# Substitutions in a nanobody against ribonuclease P protein component 1

The target was ribonuclease P protein component 1 from Archaea.

Target sequence: MIMDVRNLPWIGAGLTVVDAADPTLVGRSGLVMDETRNTLQLLEGDRALTLGKAGVSFSIDGFTTVIDGSLMRQRPEDRTNRNYPKV

Starting nanobody, numbered sequentially along the chain: QVQLQESGGGLVQAGGSLRLSCAASGRIFIIAAMGWYRQAPGKEREFVATILYEGTTSYADSVKGRFTISRDNAKNTVYLQMNSLKPEDTAVYYCAAYNLEIDEDTGRRSIPAYWGQGTQVTVSS

Modelled complex:
Amino acid sequence: MIMDVRNLPWIGAGLTVVDAADPTLVGRSGLVMDETRNTLQLLEGDRALTLGKAGVSFSIDGFTTVIDGSLMRQRPEDRTNRNYPKV
Amino acid sequence: QVQLQESGGGLVQAGGSLRLSCAASGRIFIIAAMGWYRQAPGKEREFVATILYEGTTSYADSVKGRFTISRDNAKNTVYLQMNSLKPEDTAVYYCAAYNLEIDEDTGRRSIPAYWGQGTQVTVSS
Repeated sequence: MIMDVRNLPWIGAGLTVVDAADPTLVGRSGLVMDETRNTLQLLEGDRALTLGKAGVSFSIDGFTTVIDGSLMRQRPEDRTNRNYPKV
Repeated sequence: QVQLQESGGGLVQAGGSLRLSCAASGRIFIIAAMGWYRQAPGKEREFVATILYEGTTSYADSVKGRFTISRDNAKNTVYLQMNSLKPEDTAVYYCAAYNLEIDEDTGRRSIPAYWGQGTQVTVSS
């Protein structure tokens, strides 16, 4: 079974920032605690980190795909059902 | 409903090593993260280390290079290998687990935290 990570639920998964408009974010990682249309909230150790989706590219741990956050600006329930272009 | 059981605490001389273990049991779907916190007398509880299900780790600066967190996902068990112990590491060490829960009626996901009762670590000079 081939799963598209763009359609998977991300709450409860690890996330690593691969690239960002704010270079201090690159390489930061944490547990996805919440997702909104425009943001991801991570738990990094014991600290909260809020990422704007538009400003980051990231990976979900367990997958090698780099996700462009600017293309993911949907509510979670819409994102998990959205037909994204194939590569 | 997740229960955590710590073990491995005790008394050790400065420079020594201890290995803490913590096993989770109960109604578990996936424990998204596990970690260790500690509280010394008269101080607030402080973060020590966490490890995510896929293995990503985070450490407090005070323990980096000396402590190593690891987990066994099949056993829902987290470990803390503590090397080069110092008297300032003396504290009660608490295990934490973030269990992924899904509301059967709404499908809403949440990650409540669960805590152990703690195990004493004492480092003598």

All structures, and all gains or losses in binding, were computed rather than measured.

Mutant 1. The E54S variant was predicted to be a far weaker binder than the starting design. E54, in the nanobody's CDR2 loop, had rested against target D61 despite their shared negative charge. Serine removed that charge, yet the mutant could not be placed reliably on the target. The contact made by the longer side chain may have mattered more than the repulsion. The starting design remained the current lead.

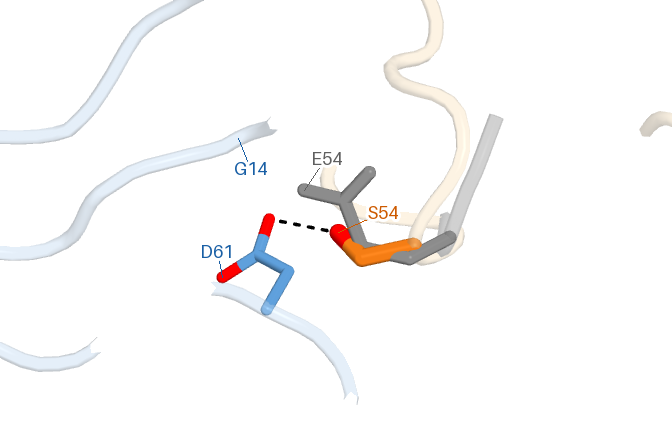
E54S near target G14 and D61, with the old side chain in gray, the new one in orange and target residues in blue. Dashes in these pictures mark polar contacts in a single prediction; the description keeps to bonds found in a majority of the models.

Mutant 2. The variant combining A32Y, E54N and I111V was predicted to engage the target much less strongly than the current lead did. In the lead, A32 of CDR1 lay against target G12 and L31, E54 against target D61, and I111 of CDR3 against target I11, L31 and M33. No dependable complex emerged. Tyrosine might have crowded the surface, or the shorter residues might have left gaps, but their effects could not be separated. None was kept.

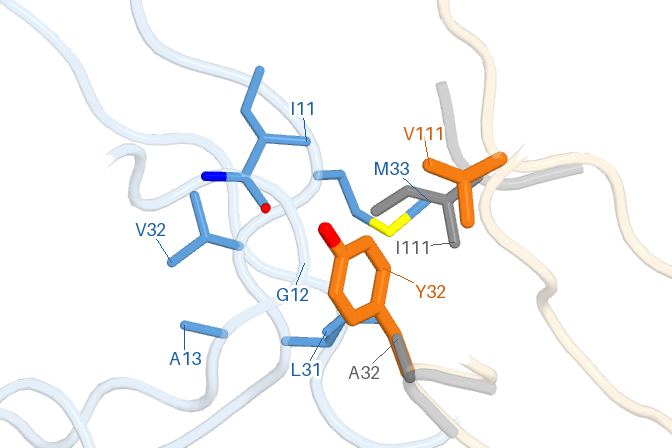
A32Y and I111V, overlaid on the lead's pose, near target I11, G12, L31 and M33.

Mutant 3. For T56Q, the computed verdict was greatly weakened binding. T56 in CDR2 had only grazed target S29 and D61, and with glutamine the nanobody's position became uncertain. The longer side chain may have lacked room, although such slight contacts did not explain so large a loss.

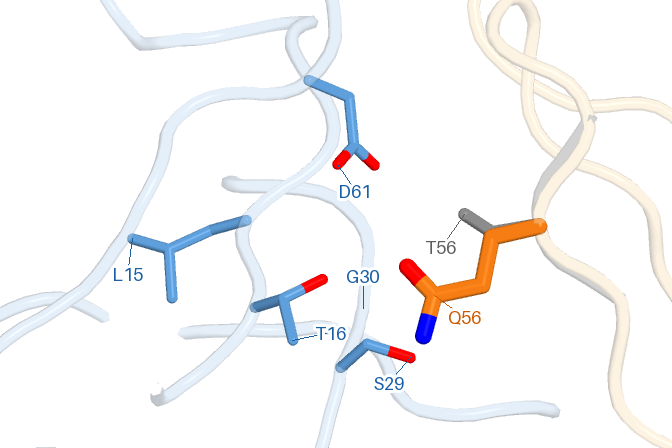
T56Q, overlaid on the lead's pose, near target S29 and D61.

Mutant 4. The predicted effect of R109D was highly unfavorable for binding. R109 in CDR3 had lain against target P9 and I11 and formed a hydrogen bond to the backbone of the latter. The mutant had no well-defined binding mode. Aspartate, being short, probably brought its charge too near a nonpolar patch that arginine could cover with its hydrocarbon stem.

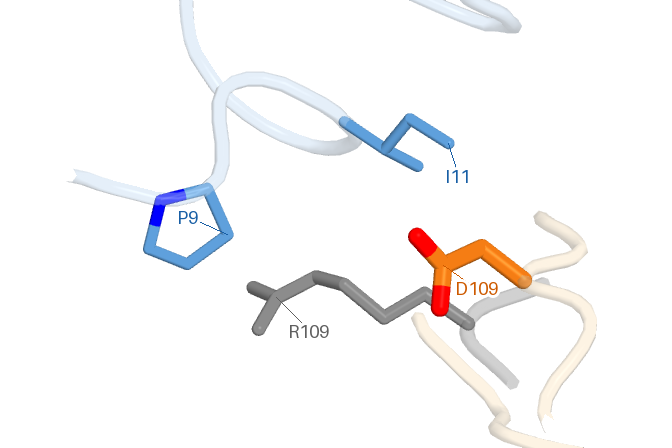
R109D, superimposed on the lead's pose, beside target P9 and I11.

Mutant 5. Introduced into the current lead, L52I was a major setback for predicted binding. L52 in CDR2 had fitted against target G30 and L31, whereas the mutant gave no trustworthy arrangement. Isoleucine has the same size and similar hydrophobicity but branches closer to the backbone, which suggested that shape mattered here.

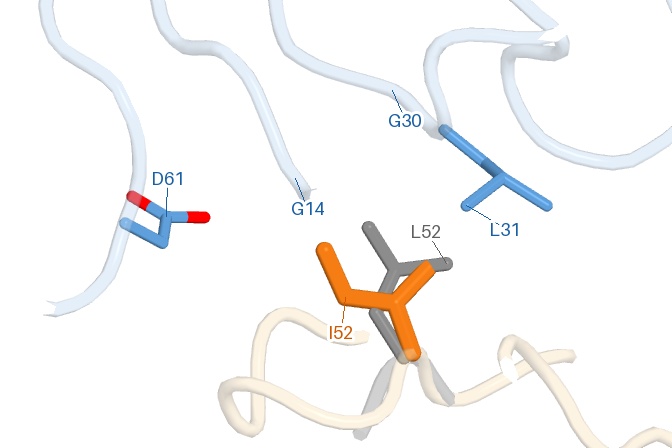
L52I, overlaid on the lead's pose, near target G30 and L31.

Mutant 6. After I111Y, modelled binding deteriorated sharply. Binder I111 had occupied a hydrophobic patch formed by target I11, L31 and M33, a natural partner for an aliphatic side chain. With tyrosine the complex could not be modelled with confidence, perhaps because the rigid ring and its hydroxyl did not fit that patch.

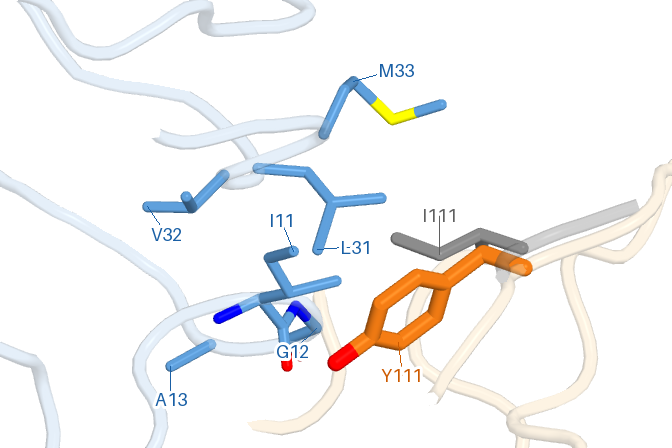
I111Y, superimposed on the lead's pose, near target I11, L31 and M33.

Mutant 7. The E54K variant was expected to be a much weaker binder than the current lead. Lysine replaced the negative charge beside target D61 with a positive one, which could in principle form a salt bridge. No reliable complex was found, however, so charge pairing alone appeared to be a poor guide at this position.

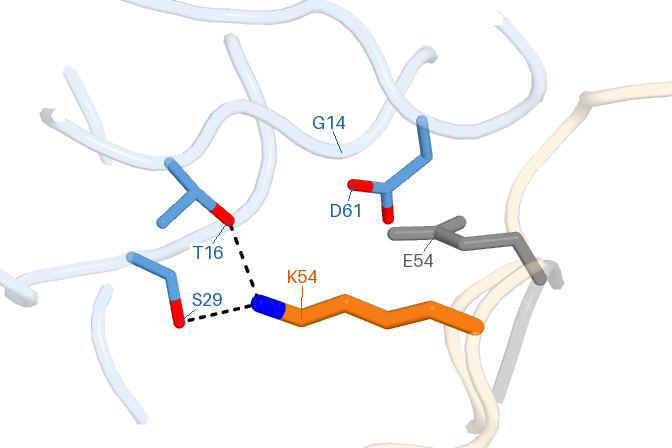
E54K with target G14, T16, S29 and D61.

Mutant 8. With T50V, E54R and T56I together, the nanobody was predicted to engage the target far less strongly. In the lead's CDR2, T50 had brushed target G45, E54 had met target D61, and T56 had lightly touched target S29 and D61. The mutant lost both threonine hydroxyls and reversed a charge, and its placement was unresolved. No single substitution could be blamed, and the starting design was still the current lead.

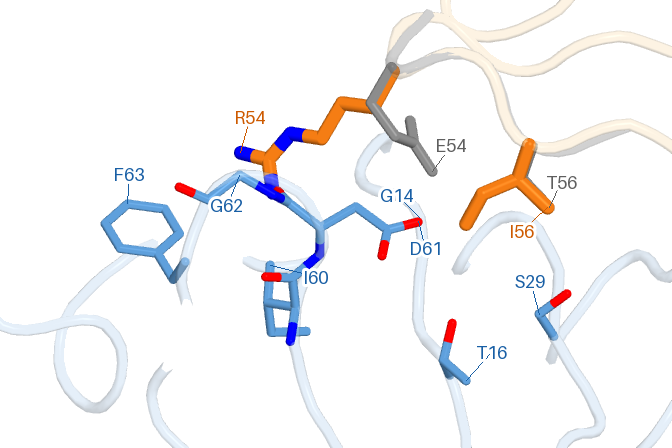
T56I and E54R, overlaid on the lead's pose, near target S29, D61 and G62.

Mutant 9. For E54H, the prediction was improved binding relative to the current lead. Histidine kept the contact with target D61, removed the like-charge pairing and also reached target G62. Elsewhere, binder Y98 gained a contact with target L31. A compact, largely neutral ring plausibly relieved repulsion while packing in a way that serine and lysine could not. This mutant became the current lead.

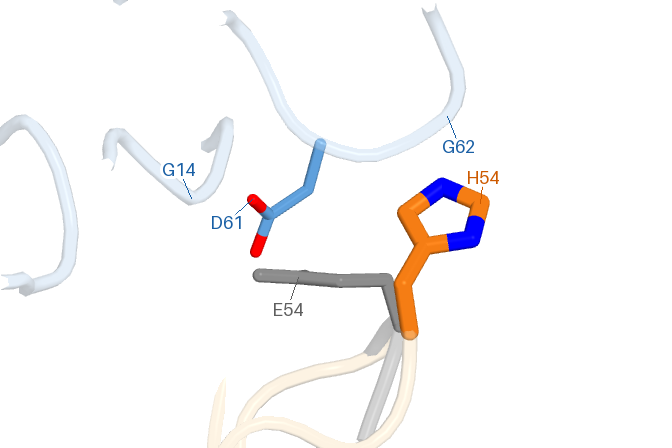
E54H with target G14, D61 and G62.

Mutant 10. The computed effect of S58N was favorable for binding. S58 in CDR2 had scarcely reached target G45, whereas asparagine settled against it. Glycine leaves its backbone accessible, and the somewhat longer polar side chain probably closed a gap to this target loop. S58N was carried forward with E54H in the current lead.

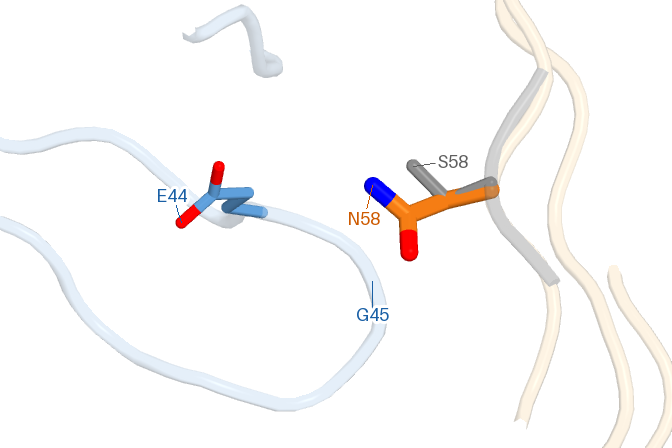
S58N beside target E44 and G45.

Mutant 11. Introducing L52W was predicted to be a severe setback for binding. Leucine had sat against target G30 and L31, and tryptophan left the nanobody without a convincing orientation. Together with the isoleucine result, this suggested a closely fitted site that accepted neither extra bulk nor different branching.

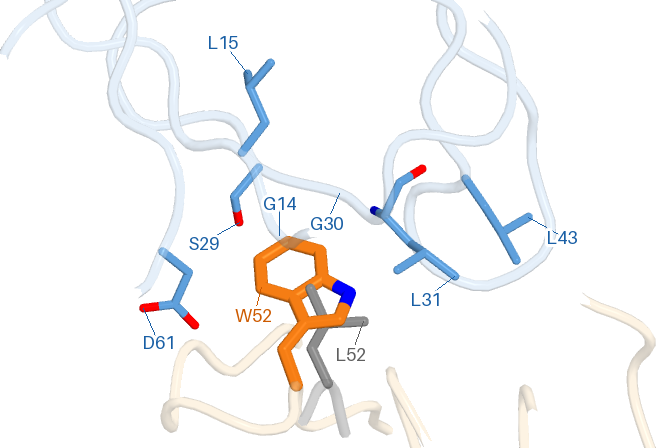
L52W near target G30, L31 and L43.

Mutant 12. After R109P, predicted binding remained comparable. In the current lead, R109 touched target P9 and I11 but no longer showed its earlier hydrogen bond. Proline retained only the I11 contact, while binder Y98 gained target M33 and binder A32 lost target L31. Given the result with aspartate, nonpolar contact with target I11 seemed more important than positive charge. With no gain from proline, R109 was kept.

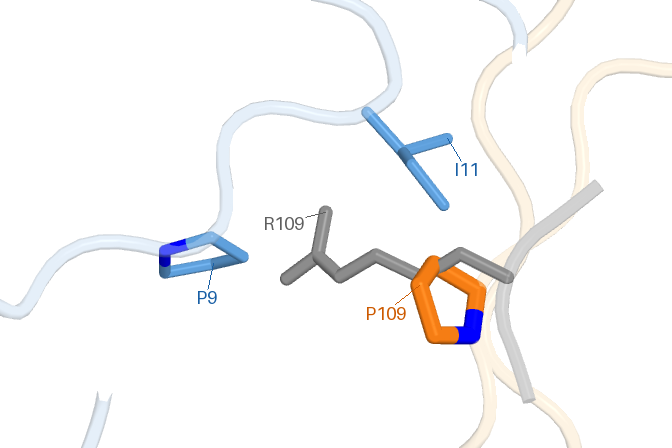
R109P beside target P9 and I11.

Mutant 13. The Y98A variant was modelled as a far weaker binder than the current lead. Y98 in CDR3 had covered target L31 and L43, both hydrophobic strand residues. Cutting it back to a methyl group presumably removed that packing, and no credible complex was obtained.

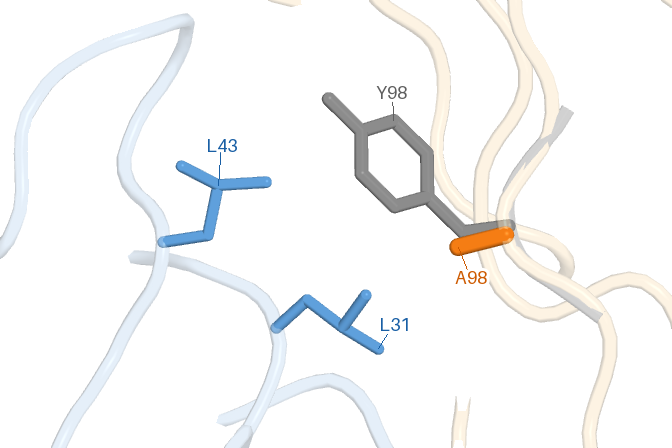
Y98A, overlaid on the lead's pose, beside target L31 and L43.

Mutant 14. The Y98R variant was predicted to engage the target much less strongly than the current lead did. Arginine offered the length that alanine lacked, but its charged end was probably a poor replacement for an aromatic ring against target L31 and L43. Where this mutant would sit remained unclear.

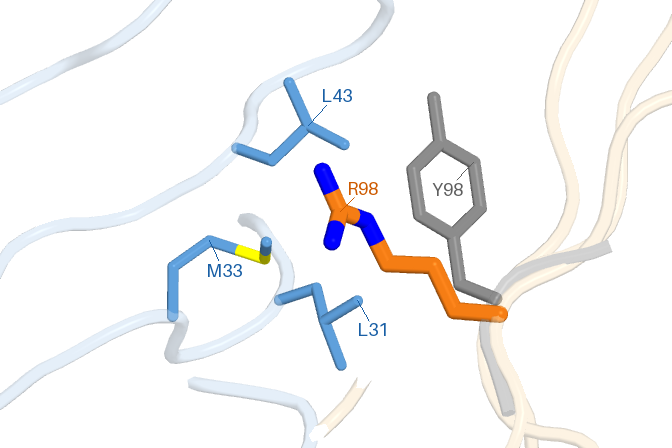
Y98R, superimposed on the lead's pose, near target L31, M33 and L43.

Mutant 15. For H54W, the computed verdict was weakened binding. Tryptophan touched target D61 and G62 just as histidine had, so the contacts did not account for the loss. The larger, more hydrophobic ring may have been less suited to this polar loop. H54 was retained.

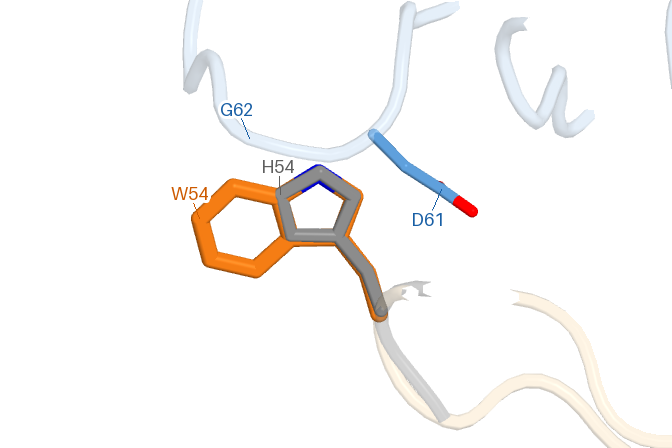
H54W beside target D61 and G62.

Mutant 16. The expected effect of I111T was strongly unfavorable for binding. In the current lead, I111 nestled against target I11, G12, L31 and M33, but the mutant could not be positioned with any certainty. Threonine is also branched near the backbone but is smaller and polar. Its result, like that of tyrosine, pointed to a need for a medium-sized hydrophobic side chain.

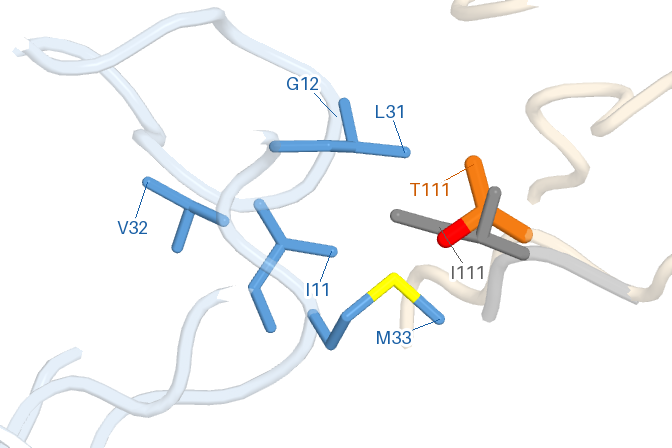
I111T, overlaid on the lead's pose, near target I11, G12, L31 and M33.

Mutant 17. Placed in the current lead, Y98W was a large setback for predicted binding. Tryptophan still lay against target L31 and L43, leaving no lost contact to explain the decline. With alanine and arginine also disfavored, the site appeared to prefer the particular dimensions of tyrosine, or possibly its hydroxyl.

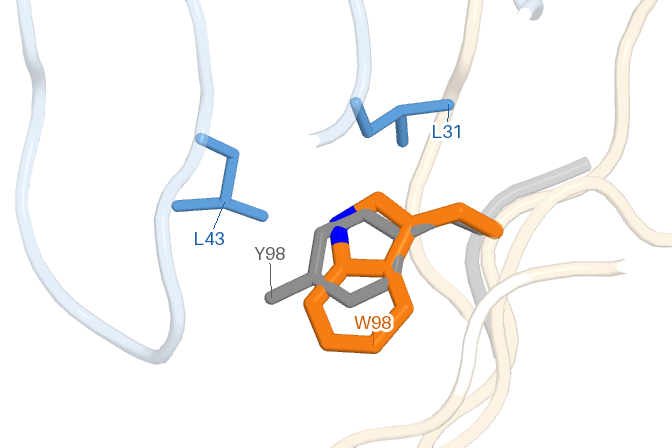
Y98W beside target L31 and L43.

Mutant 18. Following T50Y, computed binding deteriorated greatly. Binder T50, which had once only skimmed target G45, rested against it in the current lead. The mutant yielded no reliable binding geometry, possibly because a large ring in this small space held the two surfaces apart. T50 was kept.

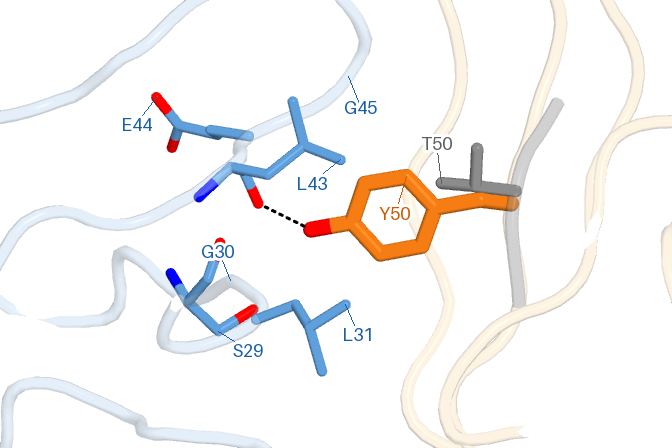
T50Y near target L31, L43, E44 and G45.

Mutant 19. The variant carrying Y53R, P112S and A113K was predicted to be a stronger binder than the current lead. Neither position 53 in CDR2 nor positions 112 and 113 in CDR3 made persistent target contact, before or after. Instead, binder L100 gained a contact with target I11, while binder I111 lost those with target G12 and L31. Removing proline might have let CDR3 resettle, or the added positive charges might have complemented the site's acidic residues from a distance. No substitution could be credited individually, and all three were carried forward.

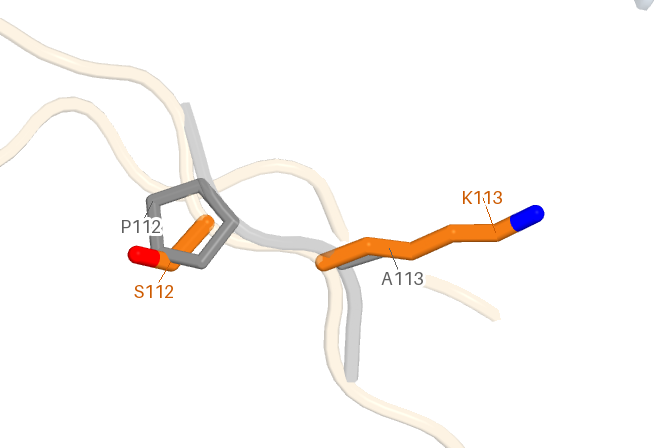
A113K and P112S, with no target residue close enough to be drawn.

The best design overall was mutant 19, which carried Y53R, E54H, S58N, P112S and A113K. It was predicted to bind far better than the starting nanobody, and its interface was modelled with confidence.

Final sequence: QVQLQESGGGLVQAGGSLRLSCAASGRIFIIAAMGWYRQAPGKEREFVATILRHGTTNYADSVKGRFTISRDNAKNTVYLQMNSLKPEDTAVYYCAAYNLEIDEDTGRRSISKYWGQGTQVTVSS

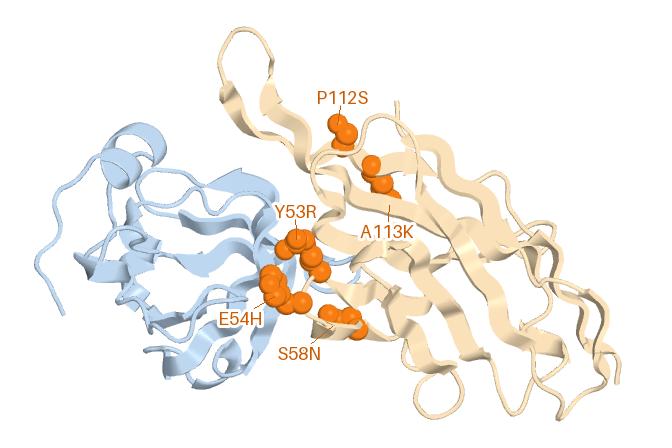
The whole final complex, with the target in pale blue, the binder in pale orange and the side chains that differ from the start as orange spheres.

The predictions favored a binder that fitted closely over the target's hydrophobic I11, L31, M33 and L43. That meant leucine at binder position 52 against target G30 and L31, tyrosine at 98 against target L31 and L43, and isoleucine at 111 against target I11 and M33. Every replacement tried at these positions was strongly disfavored. Around them, binder A32 met target G12 and L31, framework F47 met target G45 and D46, and binder L100 met target I11, although none of these was tested on its own. Binder position 109 accepted arginine or proline, both able to lay nonpolar atoms against target I11.

At the neighboring target loops, the predictions favored polar side chains of modest size: histidine at binder position 54 beside target D61, and asparagine at 58 and threonine at 50 beside target G45. They also favored binder R53, S112 and K113 as a group, outside direct contact. The changes to avoid were added bulk at binder positions 50 and 52, glutamine at 56, aspartate at 109, and serine, lysine or tryptophan at 54. Predicted binding improved when the hydrophobic side chains at the center were preserved and the residues around them were adjusted.